A lysine on one helix of the target, a putative transcriptional regulator from Enterobacterales, faces a row of aspartates on this antibody Fv. The structures are computer models, and every effect on binding is predicted from those models rather than measured.

Target: MDLSEKIKAIRTAEELSQSKFCEIMEMSISTLKKYEGGHAEPGGAVLVKITQHPRFEKYALWLMTGKTSEAAGQISPALSPDGQNEISNRQNGQKAG

Starting Fv: VH: QITLKESGPTLVKPTQTLTLTCTVSGFSLTEYAVHWIRQPPGKALEWLGVIWPSGNANYNAAFMSRLTITKDNSKNQVVLTMNNMDPVDTATYYCARNLEDSSAFAYWGQGTLVTVSS VL: DIQMTQSPSSLSASVGDRVTITCKASQDIDDDLAWYQQKPGKAPKLLIYDATNRATGVPDRFSGSGYGTDFTFTISSLQPEDIATYFCQQNDDYPWTFGQGTKLEIK

Co-folded model of the target and the binder:
Amino acid sequence: MDLSEKIKAIRTAEELSQSKFCEIMEMSISTLKKYEGGHAEPGGAVLVKITQHPRFEKYALWLMTGKTSEAAGQISPALSPDGQNEISNRQNGQKAG
Amino acid sequence: QITLKESGPTLVKPTQTLTLTCTVSGFSLTEYAVHWIRQPPGKALEWLGVIWPSGNANYNAAFMSRLTITKDNSKNQVVLTMNNMDPVDTATYYCARNLEDSSAFAYWGQGTLVTVSS
Amino acid sequence: DIQMTQSPSSLSASVGDRVTITCKASQDIDDDLAWYQQKPGKAPKLLIYDATNRATGVPDRFSGSGYGTDFTFTISSLQPEDIATYFCQQNDDYPWTFGQGTKLEIK
Repeated sequence: MDLSEKIKAIRTAEELSQSKFCEIMEMSISTLKKYEGGHAEPGGAVLVKITQHPRFEKYALWLMTGKTSEAAGQISPALSPDGQNEISNRQNGQKAG
Repeated sequence: QITLKESGPTLVKPTQTLTLTCTVSGFSLTEYAVHWIRQPPGKALEWLGVIWPSGNANYNAAFMSRLTITKDNSKNQVVLTMNNMDPVDTATYYCARNLEDSSAFAYWGQGTLVTVSS
Repeated sequence: DIQMTQSPSSLSASVGDRVTITCKASQDIDDDLAWYQQKPGKAPKLLIYDATNRATGVPDRFSGSGYGTDFTFTISSLQPEDIATYFCQQNDDYPWTFGQGTKLEIK
């Protein structure tokens, strides 16, 4: 799964429209569409914004390495061909509420 | 009810600095960006820039050298500062907010006409 | 910058007429286009967003279509209160840019 697919998976799992995600990431929608369409790879500045953002930091390890760590609160979004998001206690670092 | 209202001087002399304040209500500046747009008399609207929930700003490159947008979240105020005003900068200045799920501007202030003349 | 070119610059029509205004972008902007109505001395009012969606409270006679570079705004049956300037705006990339407007008058 490349960075473009991972960014789309994160956005979809958070139930964000492209427009709302762009407002959070402070980017143009044309930039996000290029990433999600596989026409450009996200730059370091975008990856820093995602990995440091309180809403998305739980995906930082997965975004960069494909790995998760329940002990560190690091999860993956649900990976579905239908765009369906899965929430699991074992894969969701937000168990302690 | 979402509202935006521009306030500030209506007459400015060439070379002076313009400061306009947009006071917002019905939404949080920590959740929504606010944009500045101007309209010279009889001409097209021009997007000036945006201030994001984070407090970072982006500017139209045509104005970037003399434009600053700041905000105070607790006062619900966004401030536009434009240096070195010129008669061609005479325009109605608006602040605006986008729709929740689109970047289209659904909410506009009433606008304030700023005249730049000697 | 993305240039937005509207046609025509002015238009005169009778009540009940179908009115069509076009907007052309200098590059592909997908559906990231809005249409606004502006009456003299007033702030713009959003009518259409994402090329085709009517904003809340906008009458059914207003519609938009298009994708990519060529966009159309239509008033299906012109009403007296529709006297205004209409303009498009792209929100695809910085700087967000506007068409020069179409001044609509009633005969």

With each chain numbered sequentially rather than by an antibody scheme, that lysine is target Lys33, and it forms salt bridges with light-chain Asp30, Asp31 and Asp32. Nearby, light-chain Asp92 and Asp93 meet the stretch from target Ser28 to Ser30. The heavy chain surrounds target Glu23 and Glu26 and reaches target Ser17, Ser19 and Lys20. Each round makes one swap in the parent, meaning the best design so far.

Round one, histidine in place of heavy-chain Trp52, is predicted to be strongly affinity-lowering. The tryptophan, in CDR-H2, rests against target Glu23 and Glu26, whereas the variant cannot be placed reliably on the target. The smaller, more polar ring probably cannot supply the broad face that the indole offers those side chains. Trp52 stays.

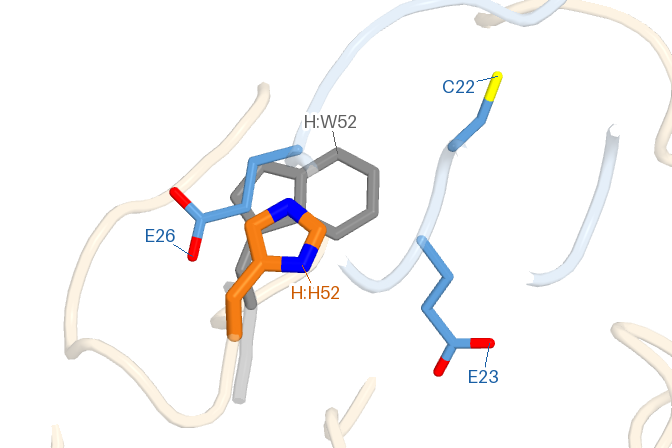
Histidine (orange) in place of heavy-chain Trp52 (gray), with target Cys22, Glu23 and Glu26 in blue. Here and below, any dashes link polar atoms that lie close in one sampled model; the discussion ignores those that don't recur across predictions.

In round two, tyrosine in place of heavy-chain Ala33 brings a large predicted loss of affinity. This CDR-H1 alanine makes a backbone hydrogen bond to target Glu23, and with tyrosine no dependable binding geometry emerges. Where the main chain comes that close, there may be no room for a ring. Ala33 is kept.

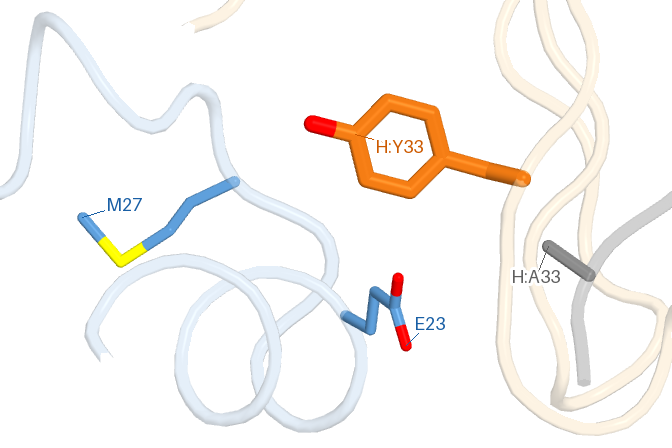
Tyrosine in place of heavy-chain Ala33, with target Glu23 and Met27.

After round three puts lysine in place of light-chain Asp30, the Fv is expected to bind far more loosely. The aspartate pairs with target Lys33, while the variant's position on the target is uncertain. Reversing the charge presumably turns attraction into repulsion, and the swap is dropped.

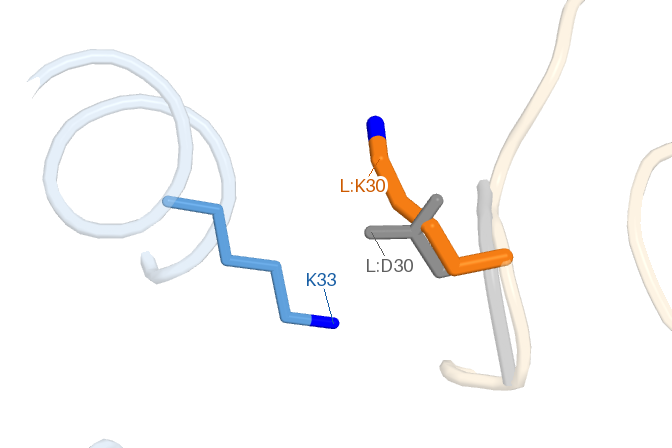
Lysine in place of light-chain Asp30, laid onto the parent's pose, with target Lys33.

The round-four variant, with leucine in place of heavy-chain Pro53, is predicted to bind more avidly than the parent. Proline only grazes target Glu23; leucine lies against both Glu23 and Ile24, so its longer hydrophobic side chain seems to cover surface that proline cannot reach. Elsewhere, heavy-chain Tyr32 settles against target Lys20, and light-chain Asp32 comes away from target Ile29. This variant becomes the parent.

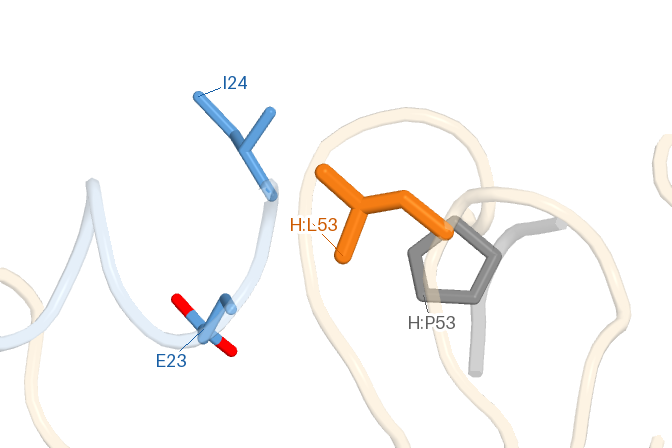
Leucine in place of heavy-chain Pro53, with target Glu23 and Ile24.

With glutamine in place of heavy-chain Ser102, in round five, modelled binding trails the parent's. In the current parent this CDR-H3 serine just brushes target Ser19. Glutamine does likewise and also skims target Ile29, so the contacts do not explain the decline. Serine remains.

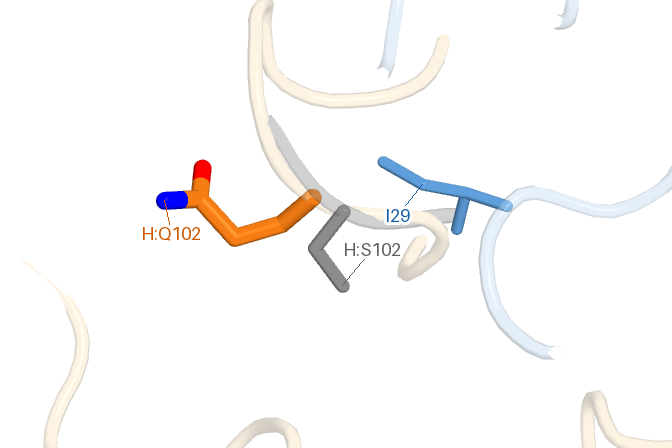
Glutamine in place of heavy-chain Ser102, with target Ile29 and the parent laid onto the new pose.

Round six, lysine in place of heavy-chain Trp52, is computed to lower affinity sharply. A positive charge might seem suited to target Glu23 and Glu26, but the tryptophan's packing against them gives way to a complex with no trustworthy arrangement. Apparently charge cannot stand in for a flat, rigid surface here. The parent is unchanged.

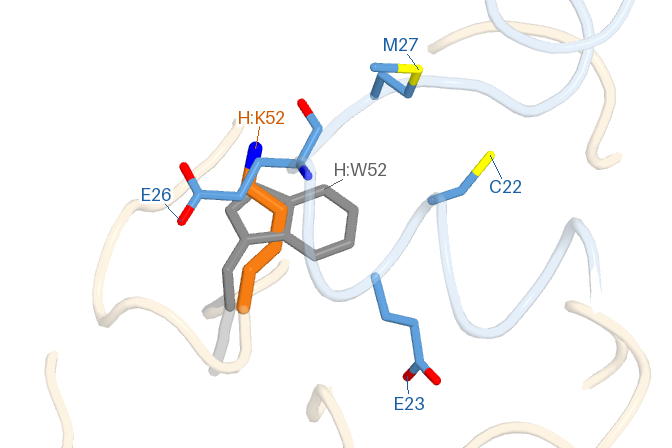
Lysine in place of heavy-chain Trp52, laid onto the parent's pose, with target Cys22, Glu23, Glu26 and Met27.

Serine in place of light-chain Asp92 gives a predicted affinity gain in round seven. Both residues hydrogen-bond to target Ser30 through the backbone, which needs no carboxylate. Light-chain Asp32 regains its packing against target Ile29, while heavy-chain Tyr32 loses its own against target Lys20. Removing a charge near the acidic CDR-L1 may help the loops settle, though the unchanged hydrogen bonds give no direct explanation. Ser92 is carried forward.

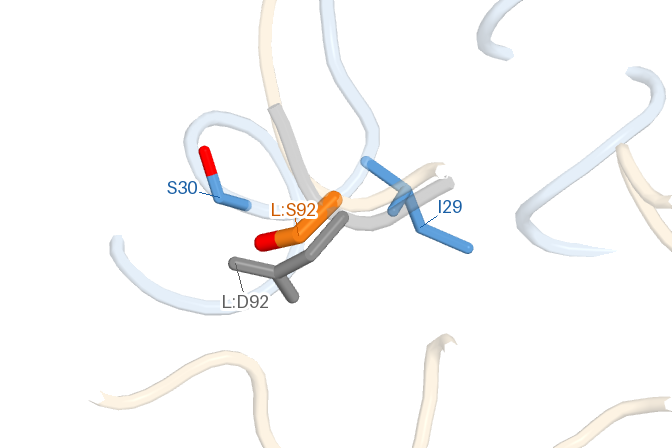
Serine in place of light-chain Asp92, with target Ile29 and Ser30.

With asparagine in place of heavy-chain Ser54, the round-eight Fv is expected to bind more loosely. Either side chain hydrogen-bonds to target Glu26, and heavy-chain Leu53 even recovers a contact with target Ile24 that the current parent lacks. The contacts leave the loss unexplained, although the shorter hydroxyl may fit this turn more comfortably. Ser54 stays.

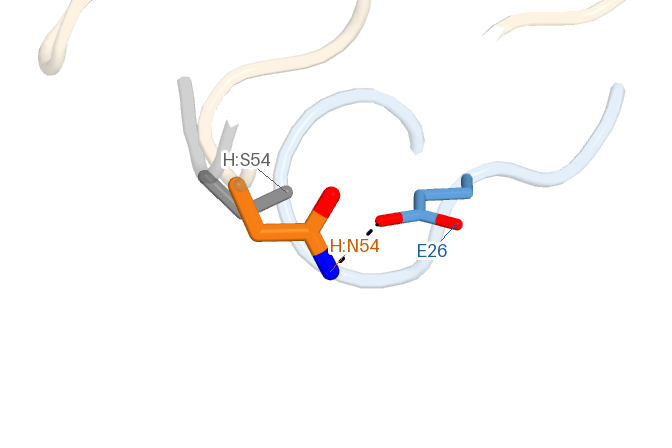
Asparagine in place of heavy-chain Ser54, with target Glu26.

Round nine's variant, valine in place of heavy-chain Trp52, is predicted to bind far less avidly than the parent. Without the indole against target Glu23 and Glu26, the Fv again finds no convincing placement. Taken with histidine and lysine, this suggests that the position needs tryptophan's size and shape, beyond aromaticity, charge or hydrophobicity alone. The swap is discarded.

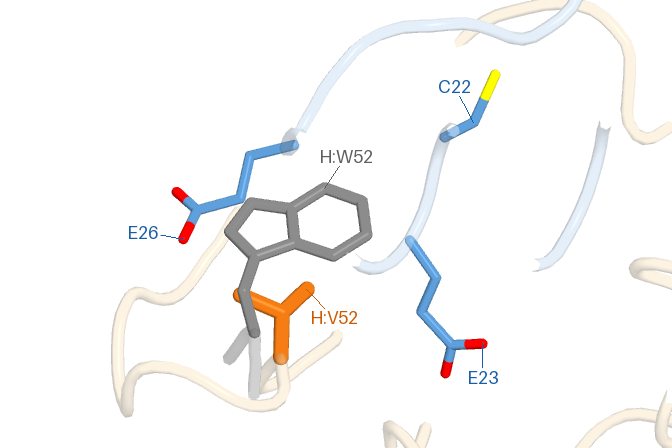
Valine in place of heavy-chain Trp52, with target Cys22, Glu23 and Glu26.

In round ten, with proline in place of light-chain Asp93, computed binding falls behind the parent's. The aspartate's hydrogen bond to target Ser28 is exchanged for packing against target Ser30, and neighbouring light-chain Ser92 loses its backbone hydrogen bonds to Ser30. Proline restricts the main chain and probably pulls this part of CDR-L3 out of alignment. Asp93 is retained.

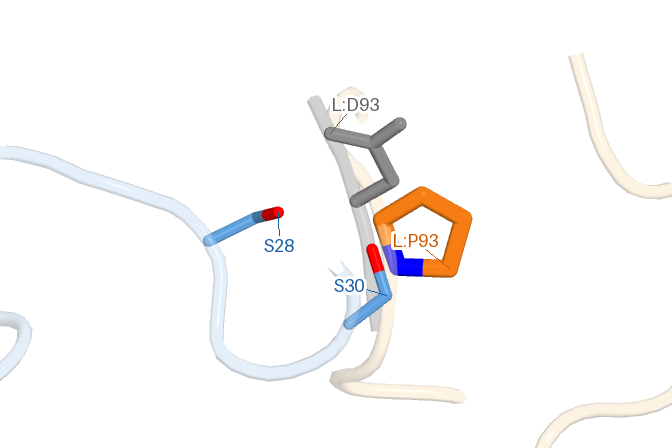
Proline in place of light-chain Asp93, with target Ser28 and Ser30.

Round eleven, tryptophan in place of light-chain Asp32, is modelled as severely affinity-lowering. Both residues lie against target Ile29, but tryptophan gives up the salt bridge to target Lys33, and the bridge from light-chain Asp31 goes too. The bulky ring likely disturbs the acidic cluster as well as removing a charge. The parent stands.

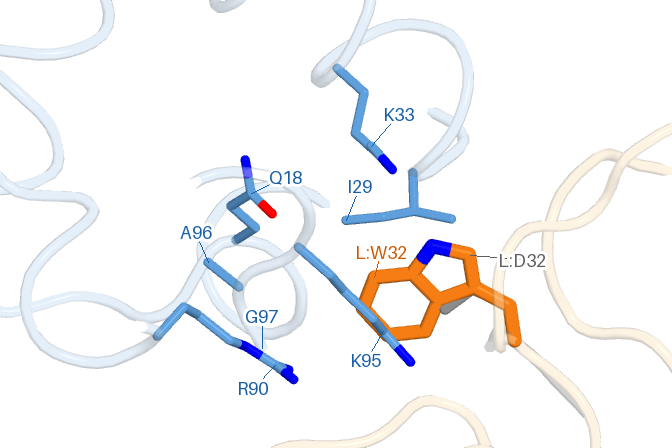
Tryptophan in place of light-chain Asp32, with the parent laid onto the new pose and target residues including Gln18, Ile29 and Lys33.

Serine in place of heavy-chain Asn98 leaves predicted affinity about level in round twelve. Asparagine hydrogen-bonds to target Glu23, which the shorter serine hardly reaches. That bond appears to add little, perhaps because other heavy-chain residues already hold the glutamate. Asn98 is kept.

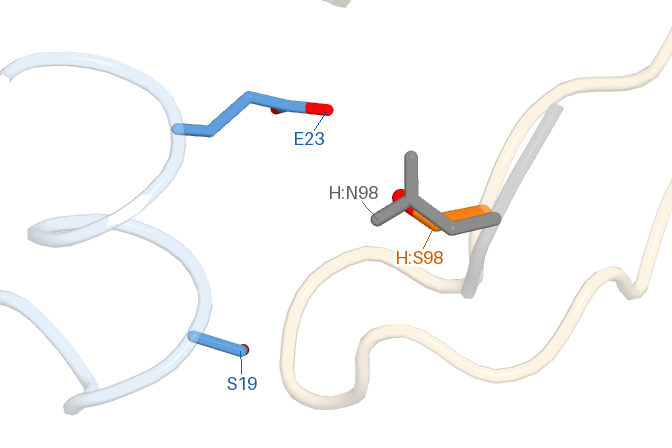
Serine in place of heavy-chain Asn98, with target Ser19 and Glu23.

After round thirteen puts phenylalanine in place of light-chain Tyr94, the Fv is expected to bind more tightly. Both rings sit against target Met27 and Ser28, so the contacts do not distinguish them. One plausible reading is that the tyrosine hydroxyl gives up water beside the methionine without enough in return. Phe94 joins the parent.

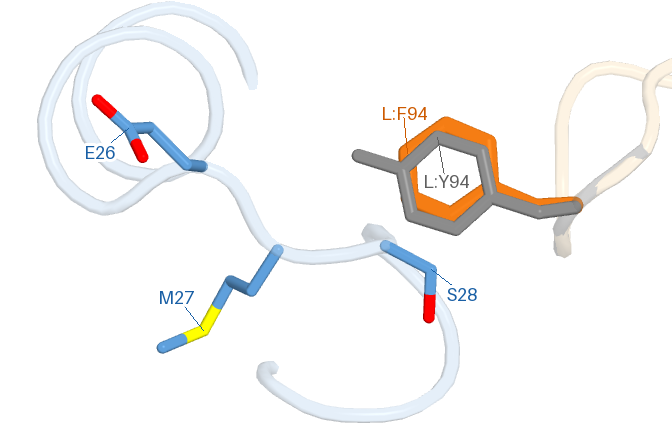
Phenylalanine in place of light-chain Tyr94, with target Glu26, Met27 and Ser28.

The round-fourteen variant, phenylalanine in place of light-chain Asn91, is predicted to bind about as well as the parent. Each residue makes only glancing contact with target Ile29, so the added hydrophobic surface seems to find little to cover. Asn91 remains.

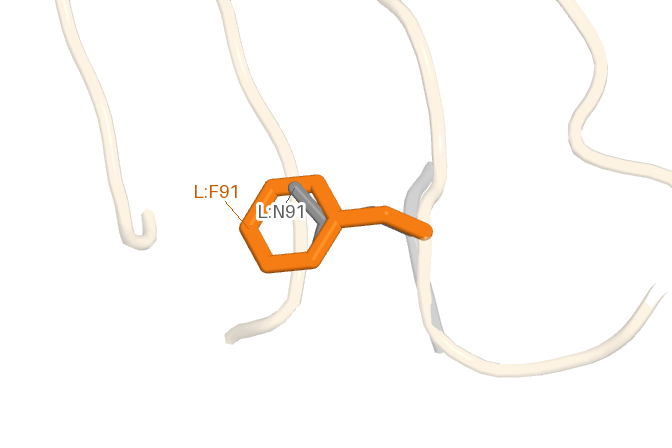
Phenylalanine in place of light-chain Asn91, with no target residue near enough to be drawn.

With asparagine in place of light-chain Asp31, in round fifteen, modelled binding resembles the parent's. The salt bridge to target Lys33 becomes a hydrogen bond, and light-chain Asp30 gains packing against the lysine. Together these may make up for the lost charge. The parent keeps Asp31.

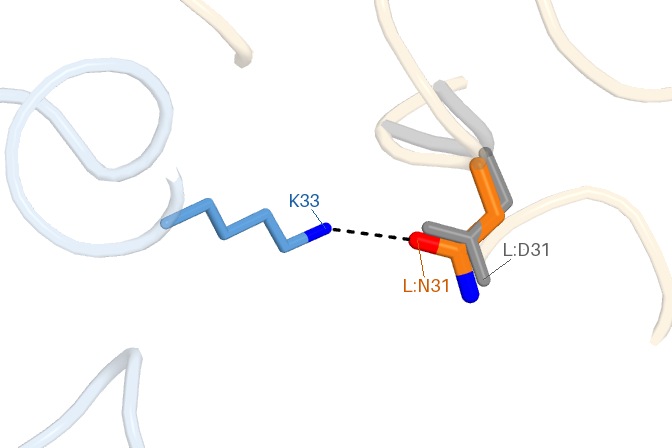
Asparagine in place of light-chain Asp31, with target Lys33.

The best design overall is the one from round thirteen, with leucine in place of heavy-chain Pro53, serine in place of light-chain Asp92 and phenylalanine in place of light-chain Tyr94. It is predicted to bind far better than the starting Fv, and its interface is modelled with confidence.

Final Fv: VH: QITLKESGPTLVKPTQTLTLTCTVSGFSLTEYAVHWIRQPPGKALEWLGVIWLSGNANYNAAFMSRLTITKDNSKNQVVLTMNNMDPVDTATYYCARNLEDSSAFAYWGQGTLVTVSS VL: DIQMTQSPSSLSASVGDRVTITCKASQDIDDDLAWYQQKPGKAPKLLIYDATNRATGVPDRFSGSGYGTDFTFTISSLQPEDIATYFCQQNSDFPWTFGQGTKLEIK

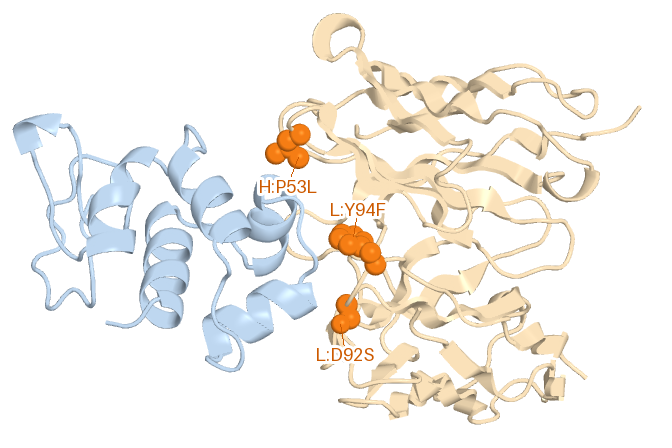
The whole final complex, with the target pale blue, the Fv pale orange and the side chains that differ from the start as orange spheres.

Against target Glu23 and Glu26, the predictions favor close packing bordered by neutral hydrogen-bond donors. On the heavy chain that means tryptophan at 52, leucine over proline at 53, serine over asparagine at 54 and a small alanine at 33. Heavy-chain Asn56 also bonds to target Glu26 but goes untested, while heavy-chain 98 accepts serine.

Around target Lys33, they favor aspartates at light-chain 30 and 32, with either aspartate or asparagine at 31. Along target Met27 to Ser30, they favor a small neutral serine at light-chain 92, a hydrogen-bonding aspartate at 93 and a nonpolar ring at 94; a ring at 91 adds no evident benefit. The swaps they argue against most strongly are replacing heavy-chain Trp52, putting a bulky ring at heavy-chain 33 or light-chain 32, and facing target Lys33 with a positive charge. To a lesser degree, they also disfavor glutamine at heavy-chain 102 and proline at light-chain 93, beside the backbone pairing with target Ser30.